Fitting a minibinder to a strand edge on receptor-type tyrosine-protein phosphatase delta

The edge of a beta sheet poses two chemical problems at once. Its backbone offers hydrogen bonds only to a partner in the right register, while the side chains around it mix greasy patches with polar and charged groups. Here the edge belongs to a fibronectin type-III domain of mouse receptor-type tyrosine-protein phosphatase delta, and the partner is a 94-residue minibinder. Every structure and binding effect below is a computational prediction rather than a laboratory measurement.

Target sequence: VPGKPRLVINHTQMNTALIQWHPPVDTFGPLQGYRLKFGRKDMEPLTTLEFSEKEDHFTATDIHKGASYVFRLSARNKVGFGEEMVKEISVPEE

Starting binder: QERRLFKLRIDEDGTVTDENVGSEELRRLVQRIKELLREIYREDPEYLREEGLPYVVTAGSESQFRQVLEFIIRRAERALEEVRRRRARRRRRR

Predicted starting complex, target first:
């Protein structure tokens, strides 16, 4: 399975977050895509979405002020999904 | 009691399975996805498998589910355009 992708998150506009990623250093074969899990911290289940290997970003909406969110991203090859890169953000009240 | 989850699964052959899709708006979005995937599969049966459109989507809120469904629709529309363009090129280049 591939290694961890790199993941960067920026709060871009009111109530949104831009999630950007790059392939893992070690993919162990051709990449076939990514899986993003995200949602409010400590609230299960997370929303899951899969992407092709050609995609490198997603914009999440409905990001509430004063809340914290977790994002988990993994890459896939023919063997399966690899280890997740995990990031958290806390959205300011203002 | 378990929180209600909104679920959508898209298999490699374009088959869509959904759970707990309660509102008319969400049903319309799911129906649109089904129509698009059927057309993509009809134009190129291997495209969905090769280009990574099988999805597993779960969400705990209607707004996040809607956001993801709208994303899938936009991606499927682009995919259908690409598949039709590829087929047109093949017919002309014989």
């Amino acid at each position: 399975v591939p290694g961890k992708p790199r993941l960067v998150i920026n709060h871009t506009q009111m109530n949104t977050a831009l999630i950007q990623w790059h392939p893992p250093v070690d993919t162990f074969g051709p990449l076939q895509g990514y899986r993003l899990k995200f949602g409010r911290k400590d609230m299960e289940p997370l929303t899951t979405l899969e992407f092709s290997e050609k995609e490198d970003h997603f914009t999440a909406t409905d990001i509430h002020k004063g809340a914290s969110y977790v994002f988990r991203l993994s890459a896939r090859n023919k063997v399966g999904f690899g280890e997740e890169m995990v990031k958290e953000i806390s959205v300011p009240e203002e | 009691q378990e929180r209600r989850l909104f679920k959508l699964r898209i298999d490699e052959d374009g088959t869509v399975t959904d759970e707990n899709v309660g509102s008319e708006e969400l049903r319309r979005l799911v129906q649109r996805i089904k129509e698009l995937l059927r057309e993509i599969y009809r134009e190129d049966p291997e495209y969905l498998r090769e280009e990574g459109l099988p999805y597993v989507v779960t969400a705990g809120s209607e707004s996040q589910f809607r956001q993801v469904l709208e994303f899938i629709i936009r991606r499927a529309e682009r995919a259908l355009e690409e598949v039709r363009r590829r087929r047109a090129r093949r017919r002309r280049r014989r």

The binder lays its third strand along the target's Thr48 to Glu50. Its third helix covers the target's Leu49, Phe51 and Phe58 and reaches the loop at Thr61 and Asp62. Each variant is built on the working design, the best so far, and compared with it.

1. Problem: In the binder's second helix, Glu51 forms a salt bridge with the target's Lys54. What is the expected affinity change on taking glutamate 51 to arginine? Solution: None to speak of. The arginine finds no lasting partner, so the bridge seems to count for little in this setting. The starting binder remains the working design.

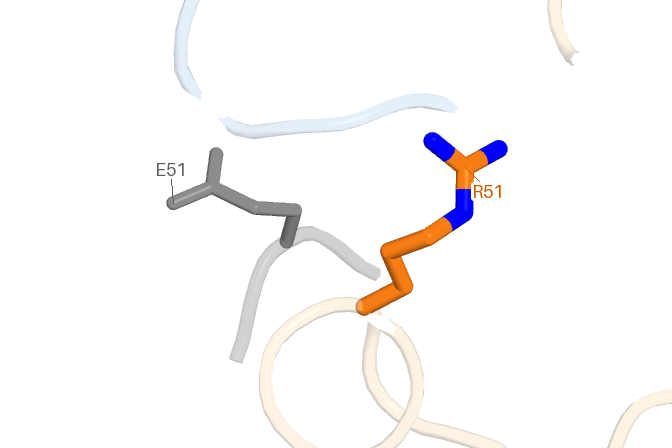
Glutamate 51 to arginine, with the old binder laid onto the new pose, the old side chain gray and the new one orange; target residues, blue in these close-ups, are too distant to appear. The close-ups each come from a single predicted structure, whose polar contacts are dashed; the discussion ignores those that don't recur across predictions.

2. Problem: The binder's Arg3, in a loop, grazes the target's Met43 and Glu44, and its Ala59, in the third strand, rests against the target's Thr47. Is arginine 3 to histidine with alanine 59 to tyrosine predicted to be an improvement? Solution: No, a step backward. The complex has no reliable modelled arrangement. Tyrosine may be too large for the alanine's place, though either replacement could be responsible.

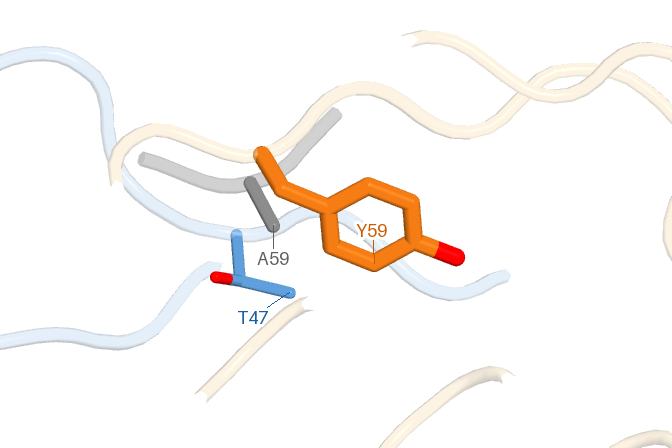
Alanine 59 to tyrosine, with the target's Thr47.

3. Problem: The binder's Pro54, in the third strand, only brushes the target's Glu50, while Ala59 sits on the target's Thr47. Is a variant taking proline 54 to asparagine and alanine 59 to histidine predicted to bind less well? Solution: Yes, less well. Its placement on the target is uncertain. A ring at position 59 is again a suspect, but losing proline's rigidity could also matter.

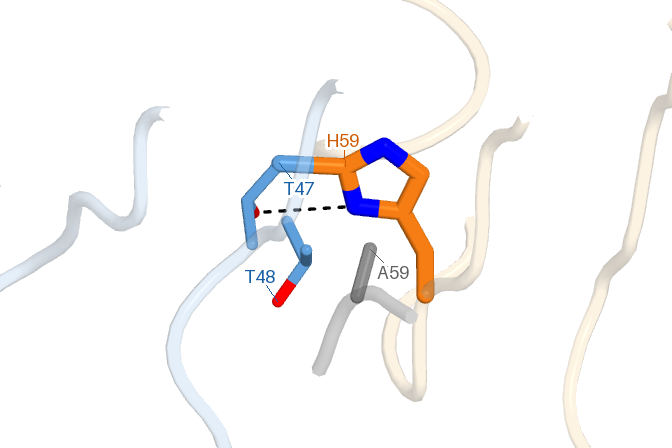
Alanine 59 to histidine, with the target's Thr47 and Thr48.

4. Problem: Val68, in the binder's third helix, packs against the target's Leu49. Is predicted binding lower or higher after changing valine 68 to histidine? Solution: Lower. No dependable pose emerges, so the histidine's contacts are unknown. A larger, polar ring is probably a poor match for this greasy spot.

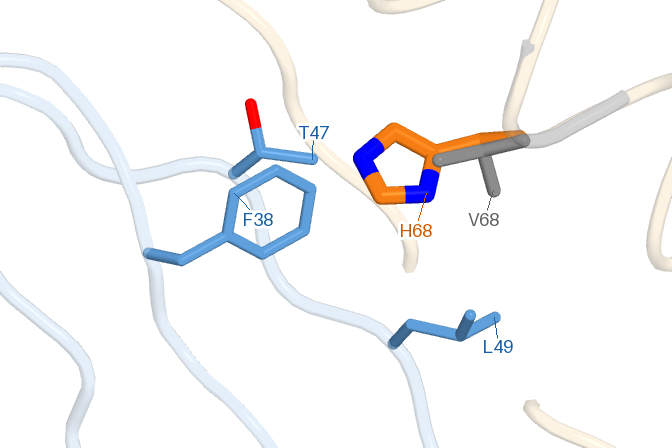
Valine 68 to histidine, laid onto the earlier design's pose, with the target's Phe38, Thr47 and Leu49.

5. Problem: The binder's Ala59 meets the target's Thr47 with just a methyl group. What is the expected affinity change for alanine 59 to methionine? Solution: A decrease. The binder no longer docks convincingly. This replacement comes alone, and methionine is flexible and nonpolar, which suggests that size is the trouble at position 59.

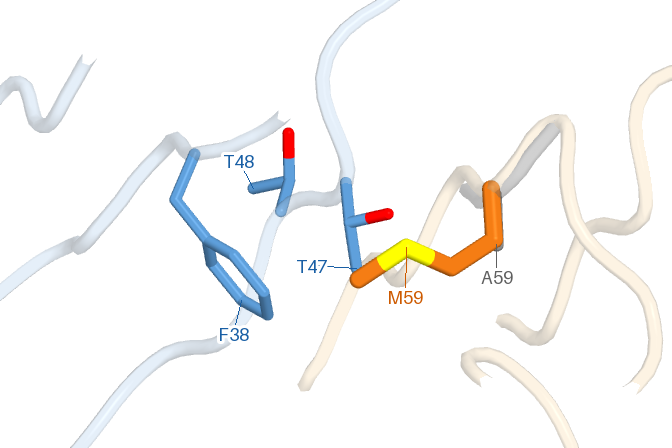
Alanine 59 to methionine, laid onto the earlier design's pose, with the target's Phe38, Thr47 and Thr48.

6. Problem: The binder's Glu51 pairs with the target's Lys54, and its Val57, in the third strand, lightly touches the target's Thr48 and Leu49. Is glutamate 51 to alanine with valine 57 to asparagine predicted to improve on the working design? Solution: No, a step backward, with the pose left in doubt. Asparagine suits a strand less well than valine does, which may contribute, but the two effects cannot be separated.

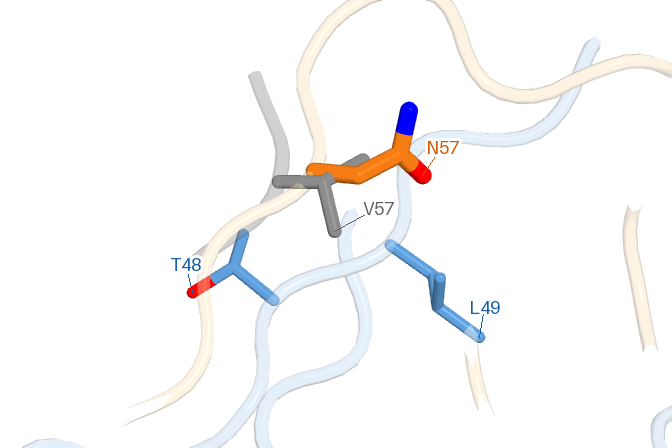
Valine 57 to asparagine, with the target's Thr48 and Leu49.

7. Problem: The binder's Glu51 and Ala59 contact the target's Lys54 and Thr47, respectively. Does taking glutamate 51 to glutamine and alanine 59 to phenylalanine weaken predicted binding? Solution: Yes, it does. There is no trustworthy pose to inspect. Crowding at position 59 would fit the methionine result, although the lost charge may share the blame. The working design is still the starting binder.

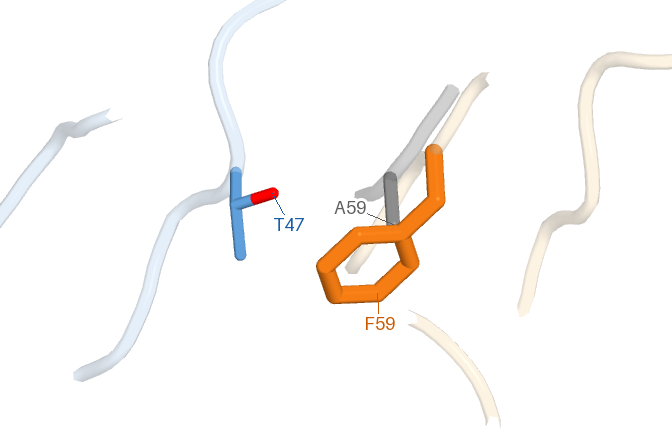
Alanine 59 to phenylalanine, with the target's Thr47.

8. Problem: Phe71, in the binder's third helix, lies on the target's Leu49, Phe51 and Phe58. Is predicted binding lower or higher after changing phenylalanine 71 to tryptophan? Solution: Much higher. The tryptophan keeps both phenylalanines and trades Leu49 for the target's Thr59. The binder's Pro54 now packs on the target's Ser52, and its Tyr55 gains the target's Phe51 and a hydrogen bond to Glu55. The broader ring probably covers the aromatic patch better and helps seat the neighboring strand. This becomes the working design.

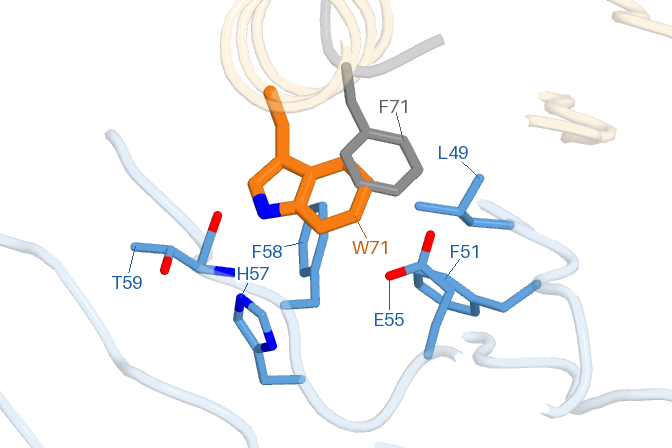
Phenylalanine 71 to tryptophan, with the target's Leu49, Phe51, Glu55, His57, Phe58 and Thr59.

9. Problem: Val56, in the binder's third strand, packs on the target's Glu50 and pairs with it backbone to backbone. What is the expected affinity change for valine 56 to isoleucine? Solution: Essentially none. Isoleucine keeps both interactions. The binder's Val57 gains packing on the target's Leu49 while its Pro54 leaves the target's Ser52, perhaps an even trade. Valine stays.

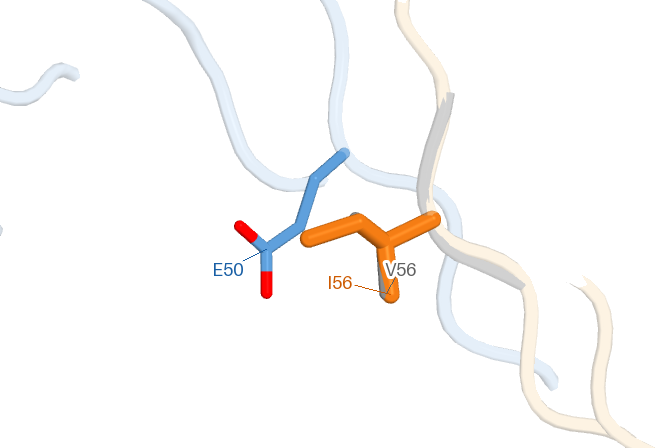
Valine 56 to isoleucine, with the target's Glu50.

10. Problem: With Trp71 in place, the binder's Glu51 still forms its salt bridge to the target's Lys54. Is glutamate 51 to arginine predicted to be an improvement here? Solution: No, a large step backward. The arginine merely skims the target's Lys54 and Glu55, and the binder's Glu50 loses a backbone hydrogen bond to that lysine. The binder's Pro54 and Tyr55 also shift, leaving the target's Ser52 and Leu49, respectively, for other contacts. Since the same replacement was neutral earlier, the cost probably comes from disturbing this particular fit.

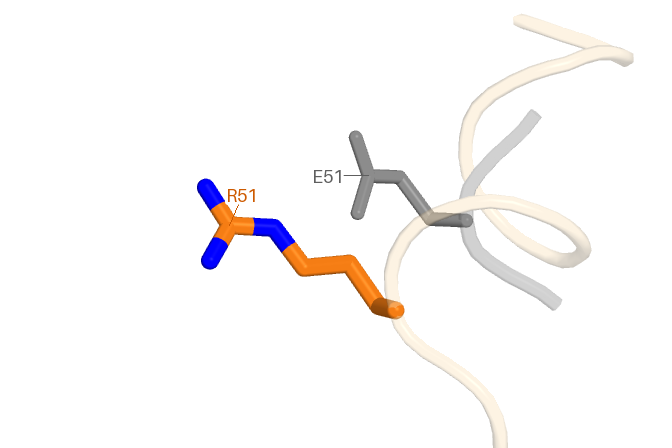
Glutamate 51 to arginine, with the old binder laid onto the new pose and no target residue near enough to draw.

11. Problem: Tyr47, in the binder's second helix, has no steady target contact. Gln67, in its third helix, packs on the target's Thr61 and hydrogen-bonds to that residue's backbone. Is tyrosine 47 to phenylalanine with glutamine 67 to asparagine predicted to bind less well? Solution: No, it binds better in the model. Phe47 stays off the target, while Asn67 hydrogen-bonds to the target's Thr61 and Asp62. The shorter amide may suit this loop, but an indirect contribution from Phe47 is possible. Both enter the working design.

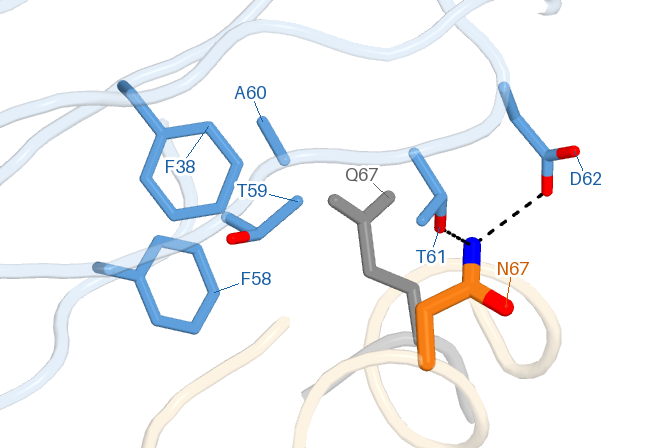
Glutamine 67 to asparagine, with the target's Phe38, Phe58, Thr59, Ala60, Thr61 and Asp62.

12. Problem: The binder's Val56 retains its packing and backbone pairing with the target's Glu50. In this working design, is predicted binding lower or higher after changing valine 56 to isoleucine? Solution: Much lower. Isoleucine's own contacts match valine's, but the binder's Pro54 moves from the target's Ser52 to Phe51. The binder's Tyr55 gains backbone pairing with the target's Glu50 but loses Leu49 and the hydrogen bond to Glu55. An extra carbon that was tolerated before seems now to displace its neighbors.

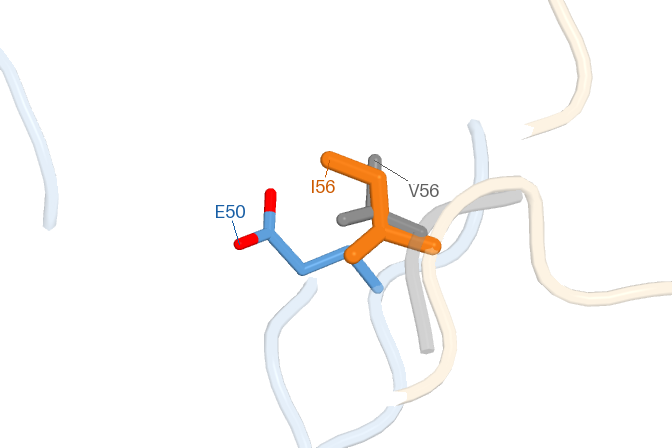
Valine 56 to isoleucine, with the target's Glu50.

13. Problem: The binder's Val68 sits within the third helix, against the target's Leu49. What is the expected affinity change for valine 68 to proline? Solution: A decrease. Proline still touches Leu49, but amid other shifts the binder's Tyr55 loses that leucine and its Asn67 loses the hydrogen bond to the target's Asp62. Proline lacks a backbone NH and likely strains the helix, so keeping the greasy contact is not enough.

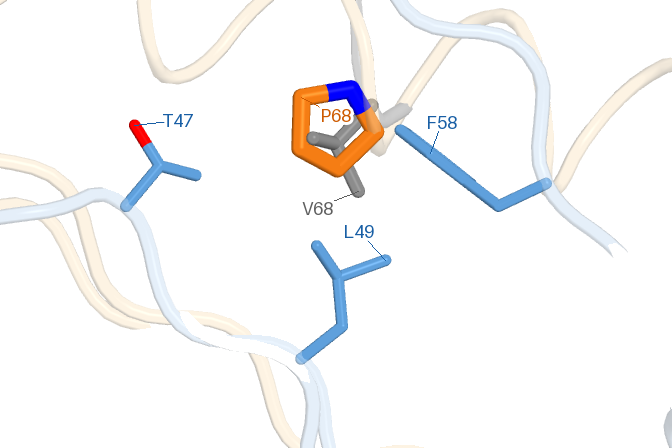
Valine 68 to proline, with the target's Thr47, Leu49 and Phe58.

14. Problem: Thr15, in the binder's second strand, makes no lasting contact with the target. Is threonine 15 to arginine predicted to be an improvement? Solution: No, a step backward. The arginine does not engage the target either. The binder's third helix gains contacts, including a salt bridge from Arg66 to the target's Asp62, while its Pro54 leaves the target's Ser52. These changes do not clearly explain the result.

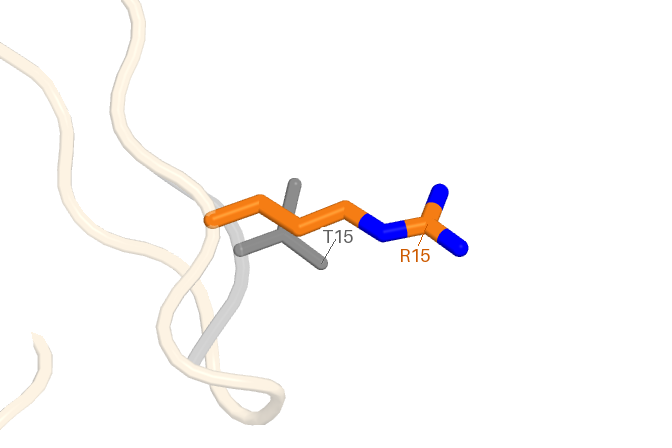
Threonine 15 to arginine, with no target residue near enough to draw.

15. Problem: The binder's Ser23, in a loop, has no steady target partner, while its Val56 pairs with and packs on the target's Glu50. Is serine 23 to aspartate with valine 56 to proline predicted to bind less well? Solution: Yes, far less well. Asp23 stays clear of the target. Pro56 keeps the packing but loses the backbone hydrogen bond, and the binder's Tyr55 loses packing on the target's Leu49 and Glu55. Broken strand pairing is the likely cause, though the aspartate is not tested alone.

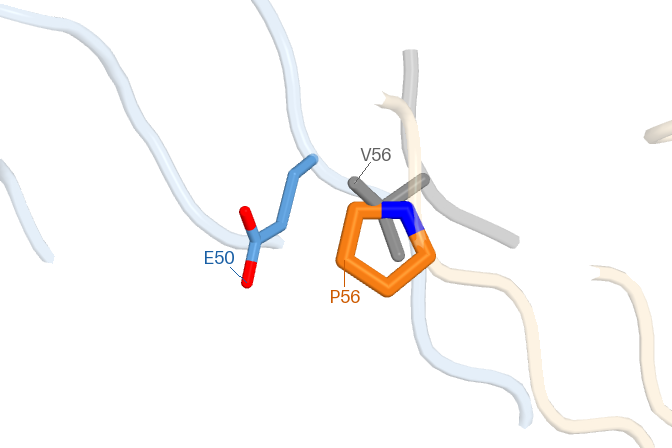
Valine 56 to proline, with the target's Glu50.

16. Problem: The binder's Pro54 packs against the target's Ser52, in the loop following the edge strand. Is predicted binding lower or higher after changing proline 54 to arginine? Solution: Higher. Arginine keeps that packing and adds a salt bridge to the target's Glu53. The binder's Gly52 gains a backbone hydrogen bond to the target's Ser52, and its Ala59 and Gln64 gain packing on the target's Thr47 and Phe38, respectively, although its Asn67 lets go of the target's Asp62. A long, positive side chain plausibly suits this loop by reaching its acid. The variant becomes the working design.

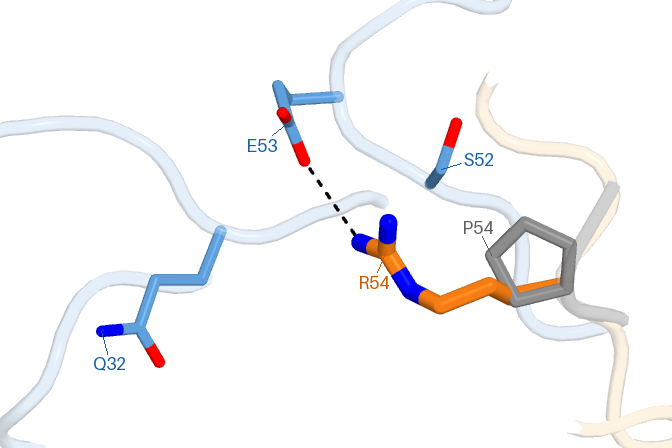
Proline 54 to arginine, with the target's Gln32, Ser52 and Glu53.

17. Problem: The binder's Glu51 now only grazes the target's Lys54. Its Asn67 packs on the target's Phe58, Ala60 and Thr61 and hydrogen-bonds to the backbone of Thr59 and Thr61. What is the expected affinity change for glutamate 51 to aspartate with asparagine 67 to histidine? Solution: A decrease. Asp51 is as marginal a contact as the glutamate was, and His67 keeps only a hydrogen bond to Thr61. The binder's Ala59 and Gln64 both lose packing on the target's Thr47, and Gln64 leaves Phe38 too. The ring probably fits worse than the small amide, though the aspartate may contribute.

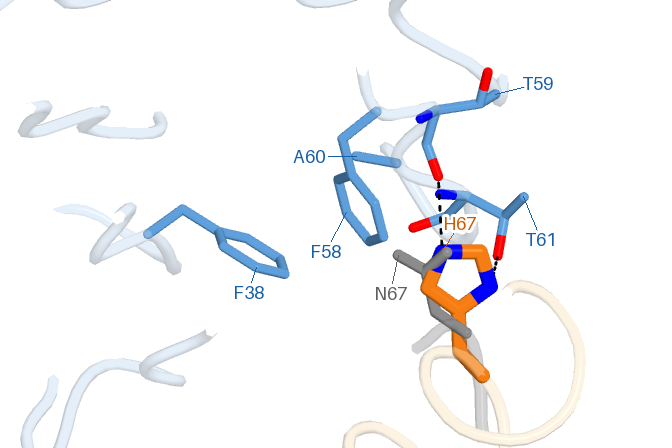
Asparagine 67 to histidine, with the target's Phe38, Phe58, Thr59, Ala60 and Thr61.

The best design overall is variant 16, which carries tyrosine 47 to phenylalanine, proline 54 to arginine, glutamine 67 to asparagine and phenylalanine 71 to tryptophan. It is predicted to bind far better than the starting binder, with a confidently modelled interface.

Final binder: QERRLFKLRIDEDGTVTDENVGSEELRRLVQRIKELLREIYREDPEFLREEGLRYVVTAGSESQFRNVLEWIIRRAERALEEVRRRRARRRRRR

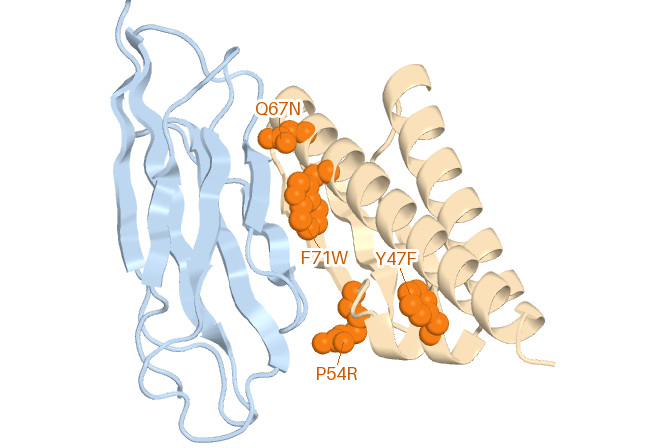
The whole final complex, with the target pale blue, the binder pale orange and the side chains that differ from the start as orange spheres.

For this target, the predictions favor an intact strand pairing, with the binder's Val56 and Thr58 hydrogen-bonded to the backbone of the target's Glu50 and Thr48. Beside it they favor nonpolar cover for the target's Leu49, Phe51 and Phe58, supplied by tryptophan at binder position 71, a compact valine at 68 and tyrosine at 55. At the polar rim, they favor arginine at binder position 54 for the target's Glu53 and, less certainly, asparagine at 67 for the backbone of the target's Thr59 and Thr61. The binder's Tyr55 and Arg75 engage the target's Glu55, and its Gln64 hydrogen-bonds to the target's Thr47.

In the binder, the predictions argue against anything bulky in place of Ala59, histidine or proline at 68, and probably proline at 56. Arginine at 51 and isoleucine at 56 are also best avoided: each looks harmless in one design and is predicted to be very costly in a later one.